A nanobody against a MarR-type helix-turn-helix protein

The starting design is a nanobody (VHH) set against the helices and adjoining loops of an HTH marR-type domain-containing protein. Computation, not experiment, supplies every structure and every verdict on binding described here.

Target sequence: MTRSTLEAAVAANHELFMQTGDRIEAVLTEHGLTPATAQALWAIDPDQAPPSMKTLAGRLYCNAPNLSFVMNQLTDRGLVERSADPADRRSRVVALTDDGRRVRAAVIEATLALTPFARLGDEELRQLVDLLGKALEPAAEGA

Starting nanobody: DVQLQASGGGSVQAGGSLRLSCVASQNNVNFLLTGWYRQVPGSQRERVALIIGDEIKYAGSVEGRFTISRDNAKNSIYLQMNNLKPEDSAVYYCRALQGKDYWGQGTQVTVSS

In silico complex, binder last:
């Protein structure tokens, strides 16, 4: 029985994700992070205004209780601060602390250095990004 | 939640220019993918221009004539459309993807010969 090319792409994508996690584990442990808290830290862009908790939940594919748990862990480590949204006092926004910015940068640097994607040259990475962009096209209406 | 507001459409003659704008309702929307799509009634929506990460891609039919850009400080993406042709007439939709897929309401572009 011949394995389909689609099945191969799904399996390879999963393997790349798992290998990246494995390879950065030492850096995450050094900073007291889990994969979940590292992903949340990465999702907060220090060069933009702080995102709302609702925006982060959507970005992370995360329900509100799980996001609160992750944010509590980051807060307890002094990496983020939560405050009231100036534009909507009923919502909270999340900002990186100075330590949060530094740790986020270290995680990103480690990930880019250790990811299996780093074996690819610039042209191959551009082709990969093009193919992934095609895969992320919206589904046809009524499909 | 995030909402996208598209504007800048209108009617122009062939050879003319338009600039479309799409503003996100919330700050710090670090989208993996942003772009512009267009649709003519009875046809599938087609990609016009895309930003994914730092890479920009264009449909072949618009390359050299259209320029997509993003201004994160203004939570906006733009499409500068030059040398417009009648076949560019369509409803143009902006899109942003990160965790959830967000779409603008559309803005009509009509190019007359």
């Amino acid at each position: 029985m011949t394995r389909s090319t689609l099945e191969a792409a799904v399996a390879a994508n999963h393997e790349l994700f798992m290998q990246t996690g494995d390879r950065i584990e030492a850096v995450l442990t050094e900073h007291g992070l889990t994969p979940a808290t590292a992903q949340a830290l990465w999702a907060i862009d220090p060069d933009q205004a702080p995102p709302s908790m609702k925006t982060l939940a959507g970005r992370l594919y995360c329900n509100a209780p799980n996001l609160s748990f992750v944010m509590n862990q980051l807060t307890d480590r002094g990496l983020v601060e939560r405050s009231a949204d100036p534009a909507d006092r009923r919502s909270r926004v999340v900002a990186l602390t100075d330590d949060g910015r530094r740790v986020r940068a270290a995680v990103i640097e480690a990930t880019l250095a250790l990811t299996p994607f780093a074996r690819l040259g610039d042209e191959e990475l551009r082709q990969l990004v093009d193919l992934l962009g095609k895969a992320l096209e919206p589904a046809a209406e009524g499909a | 939640d995030v909402q996208l507001q598209a504007s800048g459409g209108g009617s122009v003659q062939a050879g003319g220019s338009l600039r479309l704008s799409c503003v996100a309702s919330q700050n710090n929307v670090n989208f993996l993918l942003t772009g512009w799509y267009r649709q003519v009634p009875g046809s599938q929506r087609e990609r016009v221009a895309l930003i994914i990460g730092d890479e920009i891609k264009y449909a072949g039919s618009v390359e050299g004539r259209f320029t997509i850009s993003r201004d994160n400080a203004k939570n906006s993406i733009y499409l500068q459309m030059n040398n417009l042709k009648p076949e560019d007439s369509a409803v143009y939709y902006c899109r942003a993807l990160q965790g959830k897929d967000y779409w603008g309401q559309g803005t009509q572009v009509t190019v007359s010969s």

Residues are numbered sequentially along each chain, not by an antibody scheme, and all mutations are in the binder. Its CDR1 lies along the target loop containing Gln48 and Ala49, while CDR2 meets the helix bearing Arg126, Val129 and Asp130. CDR3 reaches target Arg59, Tyr61 and Leu136, and framework residues Tyr37, Arg47 and Trp103 cover target Glu137 and Pro138. Each design is made from the running best and compared with it.

I52W/E55K/R95L may render the binder far less potent than the starting design. The variant has no reliable modelled pose. In the parent, Ile52 rests on target Val129, Glu55 forms a salt bridge with target Arg126, and Arg95 hydrogen-bonds to the backbone of target Leu136. Lysine would bring like charges together, leucine cannot donate that bond, and tryptophan needs more room, so any of them could be responsible.

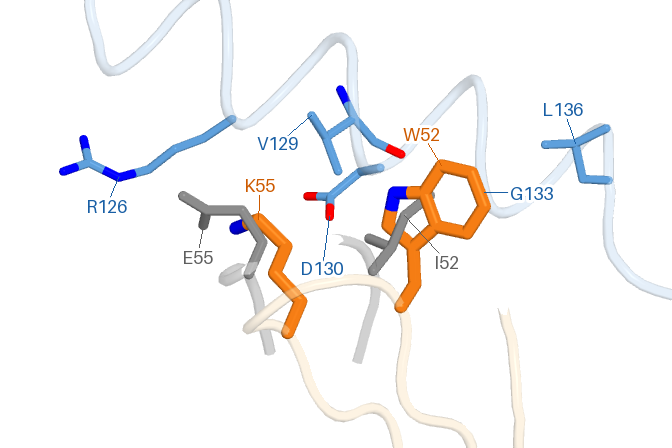
I52W and E55K near target Arg126, Val129 and Asp130, with old side chains gray, new ones orange and target residues blue. Each close-up shows one of several predicted models, with close polar atoms joined by dashes; some don't hold up in repeat predictions, and the text doesn't count them.

Swap in N30D/G99S and the binder is predicted to end up weaker. Position 30 loses its faint contact with the target, and position 99 its backbone hydrogen bond to target Tyr61. The pose shifts, with binder Arg47 gaining a salt bridge to target Asp130. An aspartate near target Asp45 may be repelled, and serine may disfavor a backbone shape open to glycine.

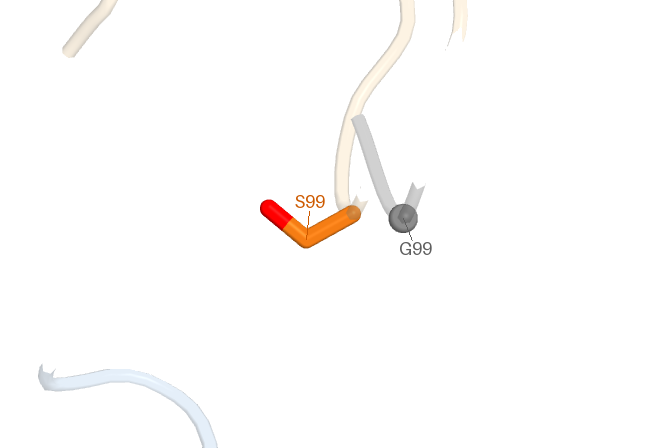
G99S, with the old binder laid onto the new pose and no target residue near enough to draw.

Versus the running best, N28L/L32A/L97I is predicted to bind far worse. No convincing pose emerges. Binder Asn28 had a backbone hydrogen bond to target Gln48, while Leu97 lay against target Leu136 and Leu32 grazed it. Shortening one leucine and moving the branch of the other could loosen this hydrophobic contact, though the mutations cannot be separated.

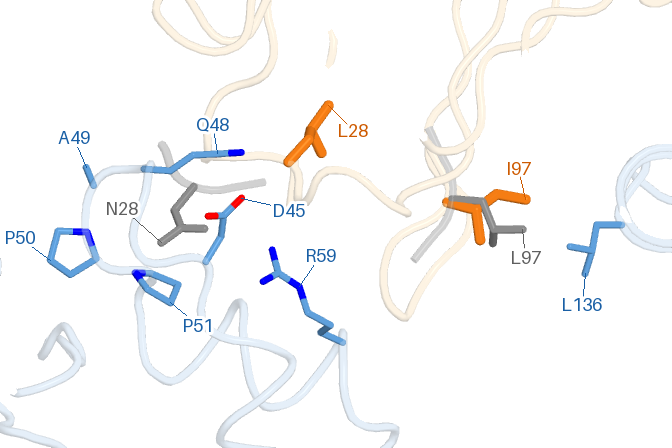
N28L and L97I laid onto the earlier pose, near target Gln48, Arg59 and Leu136.

There is reason to expect that N28K/L32Y/K57R makes binding much weaker. Again the complex cannot be modelled with confidence. Lysine at 28 would add positive charge near target Arg59, and tyrosine at 32 would add bulk near target Leu136. Arginine preserves the charge of binder Lys57, which lay against target Asp130, but the cause remains open.

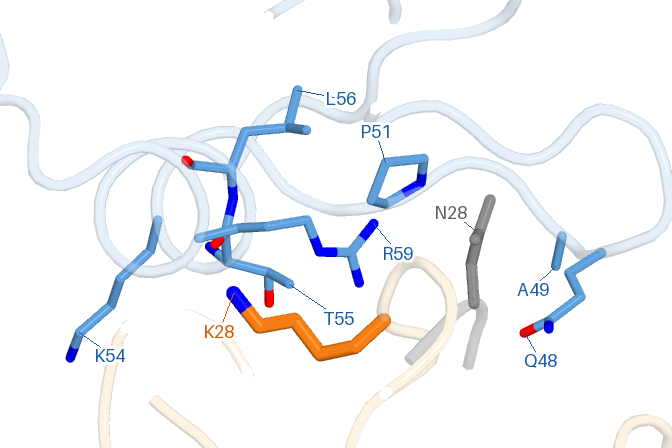
N28K laid onto the earlier pose, near target Gln48, Lys54 and Arg59.

G53L may render the binder more potent than the running best. Neither glycine nor leucine at this CDR2 position keeps a steady contact with the target. Elsewhere, binder Asn30 settles against target Gln48, while Asn27 leaves target Ala49 and Tyr37 leaves target Glu137. These contacts do not explain the gain, which may come from restricting the loop's flexibility. G53L is carried forward.

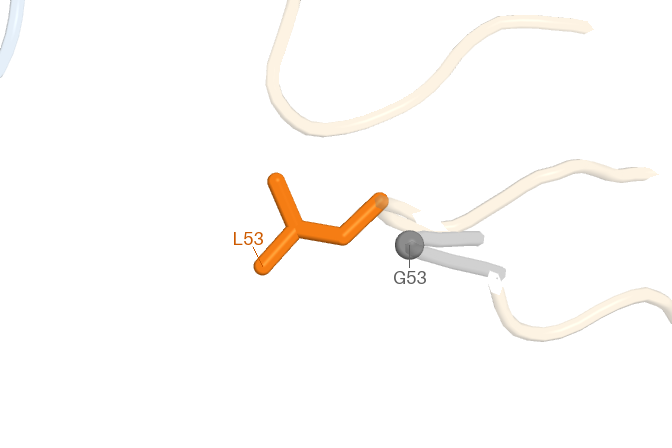
G53L, with no target residue near enough to draw.

Swap in N28I and the binder is expected to end up much weaker. In the running best, Asn28 lies against target Gln48 and hydrogen-bonds to Arg59 and the backbone of Ala49. With isoleucine, no dependable pose is found. This lone mutation shows that the position is sensitive, perhaps because a branched hydrocarbon both removes the polar contacts and fits the loop poorly.

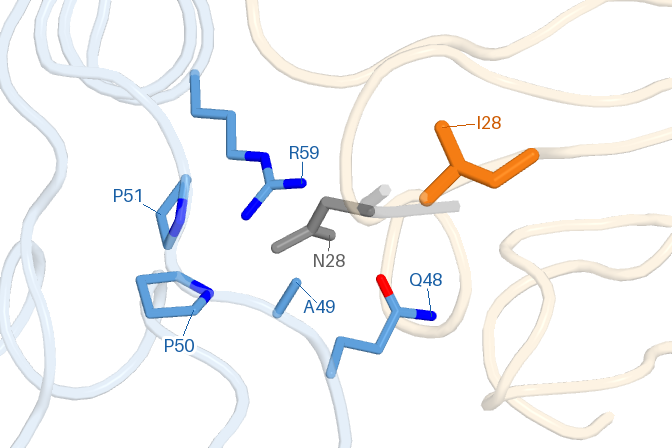
N28I laid onto the earlier pose, near target Gln48, Ala49 and Arg59.

Versus the running best, K57F/K100Q is predicted to bind far better. Where Lys57 touched only target Asp130, phenylalanine spreads across Arg126, Val129 and Asp130. A flat ring suits the valine and the aliphatic stems of its charged neighbors. Next to it, the backbone of binder Ile56 gains a hydrogen bond to target Arg126, and Glu55 makes a salt bridge to the same arginine. Gln100 only brushes target Gly58, where lysine had packed, but it removes a positive charge near target Arg59. Either mutation may contribute, and both are kept.

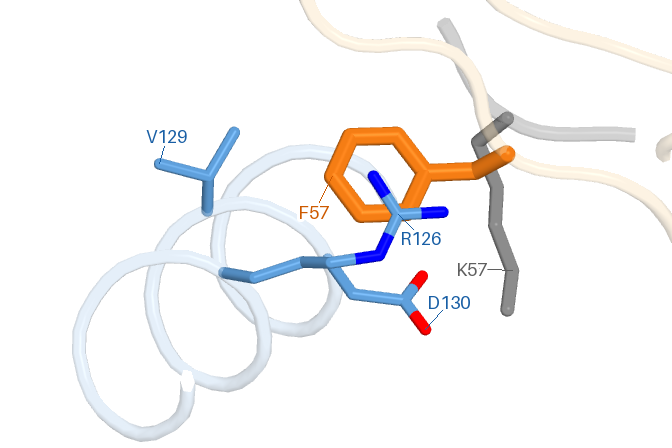
K57F beside target Arg126, Val129 and Asp130.

There is reason to expect that N30R/R95N makes binding much weaker. Binder Asn30 now hydrogen-bonds to target Asp45 and rests on Gln48, whereas arginine hardly reaches either, despite a charge complementary to the aspartate. Asn95 touches target Pro138 but loses the bond to the Leu136 backbone, probably being too short. Binder Leu97 also comes away from target Leu136.

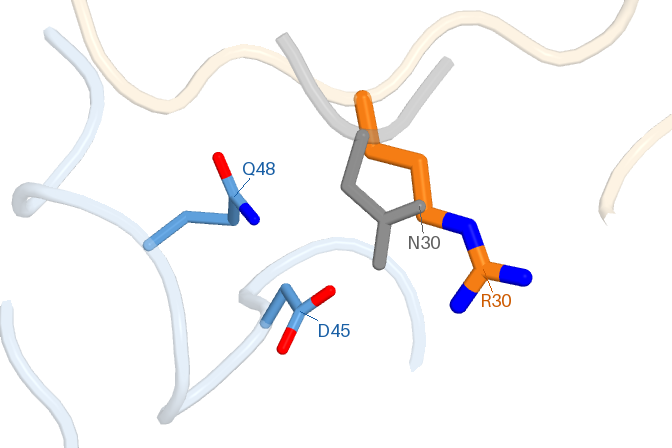
N30R beside target Asp45 and Gln48.

N27G/Q98G/G99S may render the binder far less potent than the running best. Glycines at 27 and 98 give up packing against target Ala49 and Arg59, respectively. Ser99 touches target Gly58 in place of the backbone bond to Tyr61, and binder Leu33 loses target Leu136. Lost packing and altered loop flexibility are both plausible causes.

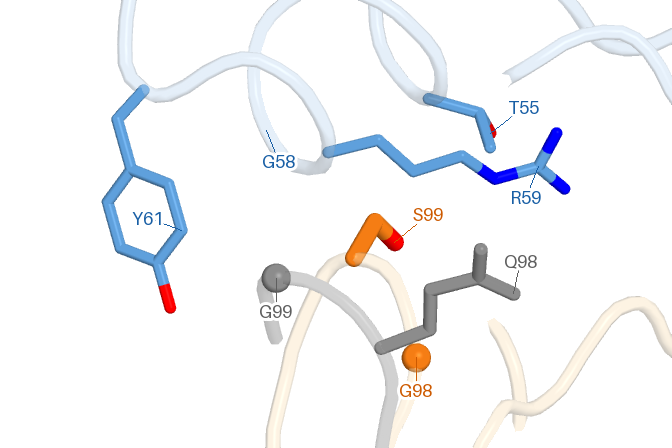
G99S and Q98G near target Gly58, Arg59 and Tyr61.

Swap in F57G and the binder is predicted to end up weaker. Without the ring, position 57 no longer contacts target Arg126, Val129 or Asp130, and the neighboring Ile56 loses its backbone bond to Arg126. As a single mutation, this shows that Phe57 contributes in the model, apparently by covering the helix and steadying the adjacent backbone.

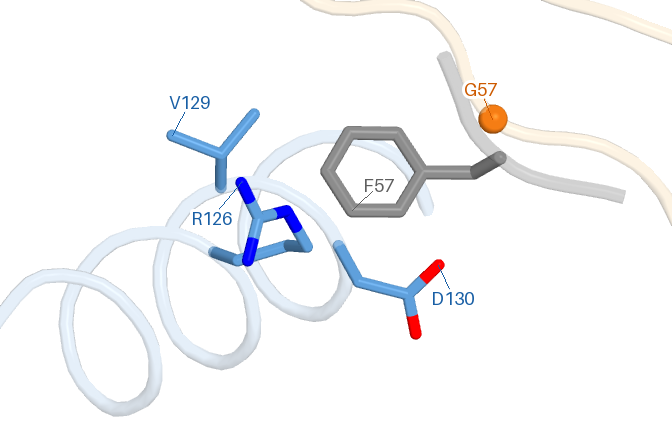
F57G beside target Arg126, Val129 and Asp130.

Versus the running best, N27D/V29H/F57L is expected to bind worse. Asp27 loses target Ala49, and His29 skims target Gln48 much as valine did. Leu57 still covers target Val129 and Asp130 but misses Arg126, and the Ile56 backbone bond disappears again. Binder Arg47 also loses its salt bridge to target Glu137. Hydrophobicity at 57 may be insufficient without the ring's reach, although the CDR1 mutations could share the cost.

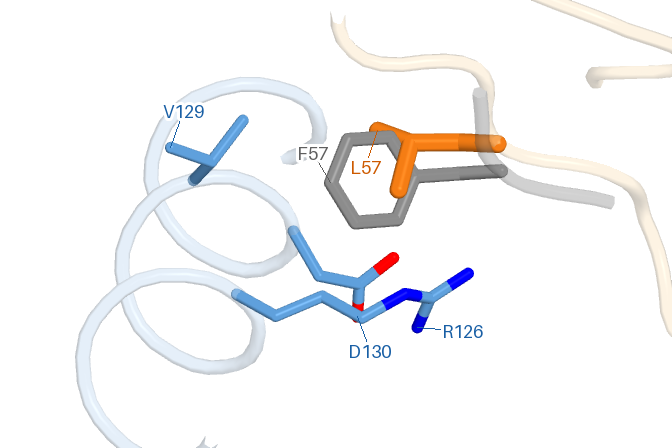
F57L beside target Arg126, Val129 and Asp130.

There is reason to expect that N28S/N30D/G99T makes binding much weaker. The shorter Ser28 loses the hydrogen bond to target Arg59. Asp30 puts a negative charge close to target Asp45, where asparagine offered a hydrogen bond. Thr99 makes new bonds to the backbone of target Gly58 and Arg59, but these evidently do not compensate.

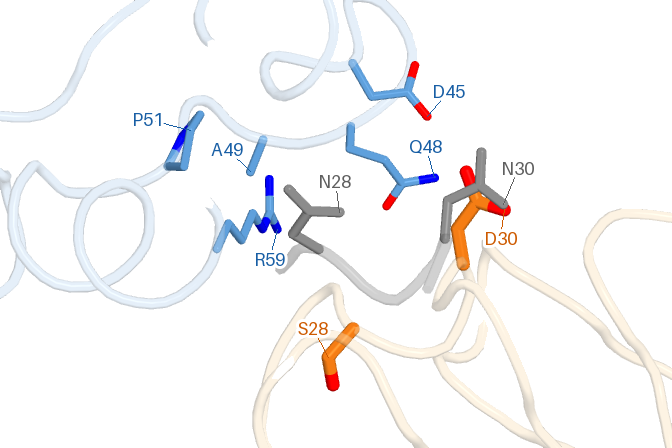
N30D and N28S near target Asp45, Gln48 and Arg59.

N30V/I56V/G99D may render the binder far less potent than the running best. Val30 still touches target Gln48 but cannot hydrogen-bond to Asp45. Val56 retains the bond to target Arg126, as befits a backbone interaction. Asp99 trades the bond to target Tyr61 for contact with Gly58, and binder Leu33 and Leu97 both leave target Leu136. The contacts point toward positions 30 and 99 without isolating either.

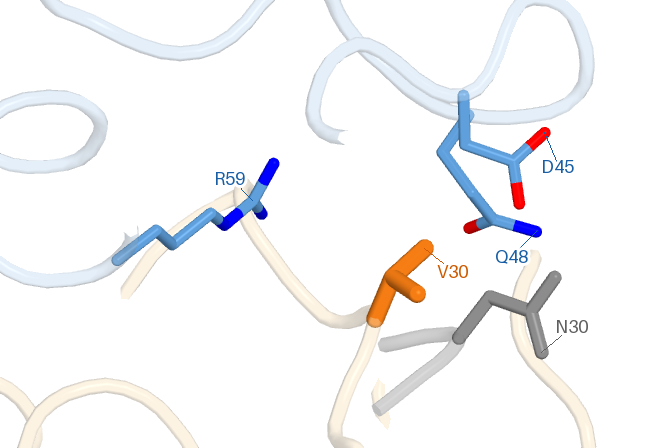
N30V near target Asp45, Gln48 and Arg59.

Swap in N28F/F57N/R95V and the binder is predicted to end up much weaker. No trustworthy pose remains. Phe28 cannot reproduce the hydrogen bond to target Arg59, nor Val95 the one to the Leu136 backbone, and Asn57 offers little hydrophobic surface to target Val129. Separate parts of the interface are thus disturbed at once.

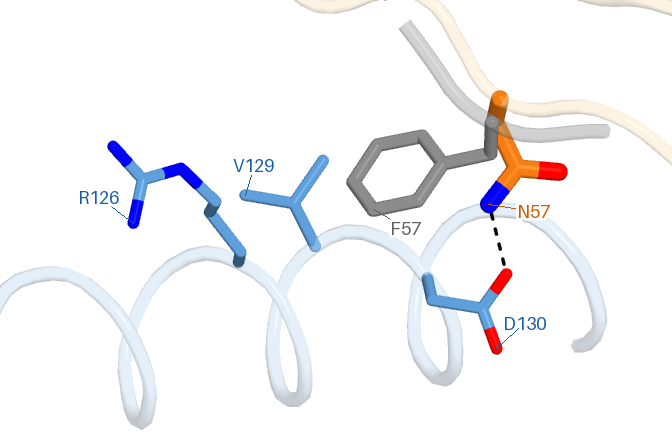
F57N near target Arg126, Val129 and Asp130.

Versus the running best, L97G/Q98Y is predicted to bind worse. Tyr98 lies against target Arg59 as glutamine did, while Gly97 gives up target Leu136 and binder Asn28 loses its bond to Arg59. The missing leucine is the likelier cause, since position 98 keeps its contact.

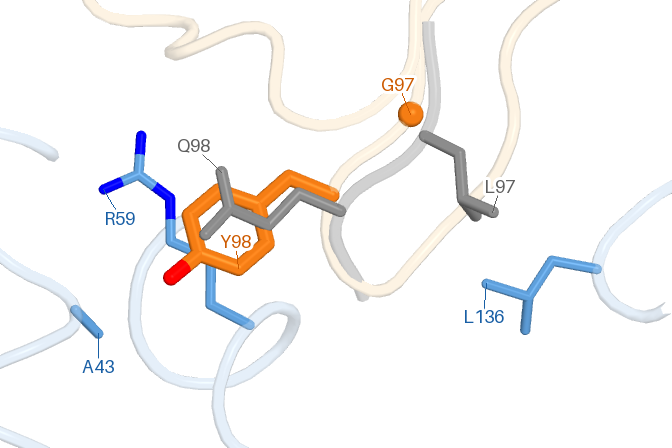
Q98Y and L97G near target Ala43, Arg59 and Leu136.

There is reason to expect that N27G/N28Y makes binding neither appreciably stronger nor weaker. Gly27 only just touches target Ala49, and Tyr28 exchanges the bond to target Arg59 for packing against Gln48. Position 28 can therefore accept a large side chain and do without that bond, perhaps helped by the flexible glycine beside it. The running best is unchanged.

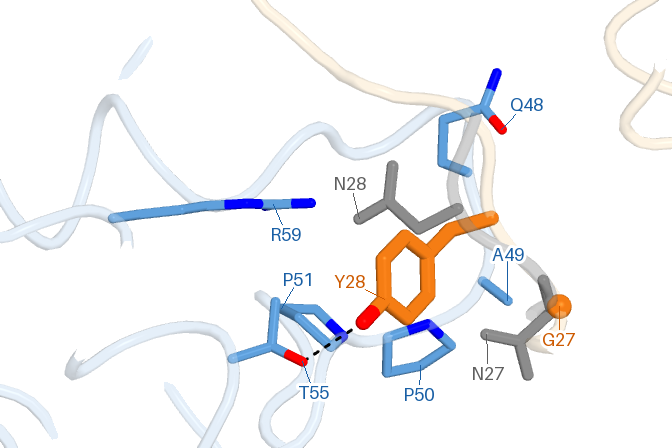
N28Y and N27G near target Gln48, Ala49 and Arg59.

T34V/Q98Y/Q100N may render the binder more potent than the running best. Position 34 stays clear of the target before and after. Tyr98 rests on target Arg59, a favorable partner for an aromatic ring, and Asn100 packs against target Gly58 more closely than glutamine did. The gain comes despite losing the bond from binder Gly99 to target Tyr61. No single mutation can be credited, but the result suggests that Tyr98 was not the liability when paired with L97G. All three are kept.

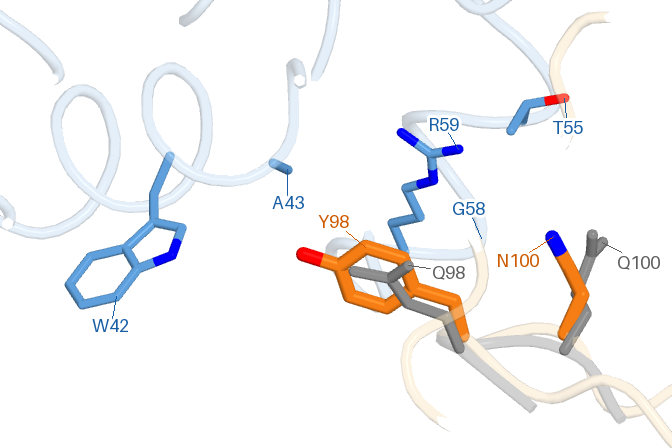
Q98Y and Q100N near target Thr55, Gly58 and Arg59.

This design is the best overall, with a confidently modelled interface and much stronger predicted binding than the start. It differs from the start by T34V/G53L/K57F/Q98Y/K100N.

Final nanobody: DVQLQASGGGSVQAGGSLRLSCVASQNNVNFLLVGWYRQVPGSQRERVALIILDEIFYAGSVEGRFTISRDNAKNSIYLQMNNLKPEDSAVYYCRALYGNDYWGQGTQVTVSS

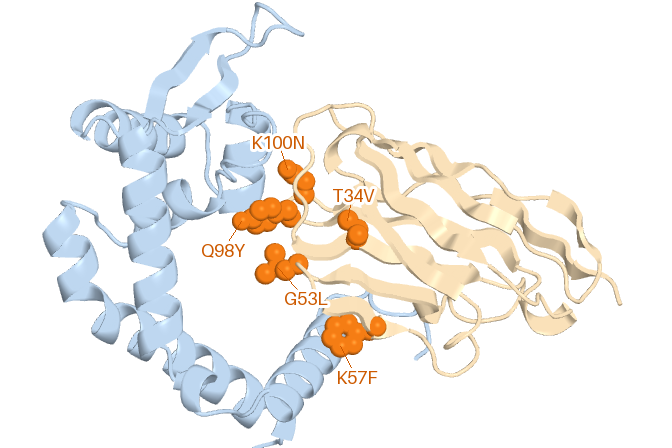
The final complex, with the target pale blue, the binder pale orange and side chains that differ from the start as orange spheres.

The predictions favor an aromatic ring at binder position 57, spanning target Arg126, Val129 and Asp130, supported by Ile52 on the valine and by acidic Glu55 and the Ile56 backbone on the arginine. They favor neutral, polar Asn30 against target Asp45, long Arg95 reaching the Leu136 backbone, and Arg47 pairing with Asp130 and Glu137. Hydrophobic cover of target Leu136, supplied finally by Leu33, also recurs in the better designs. Tyr98 on target Arg59 and Asn100 on Gly58 are favored as part of a group, and Leu53 helps without direct contact.

The predictions argue against stripping the side chain from position 57 and against isoleucine at 28, where asparagine is the safest choice and tyrosine is tolerated beside Gly27. Every design replacing Asn30, Arg95, Leu97 or Gly99 also fares worse, though always alongside other mutations. Like charges are best avoided, particularly an acid facing target Asp45 or a base facing target Arg126.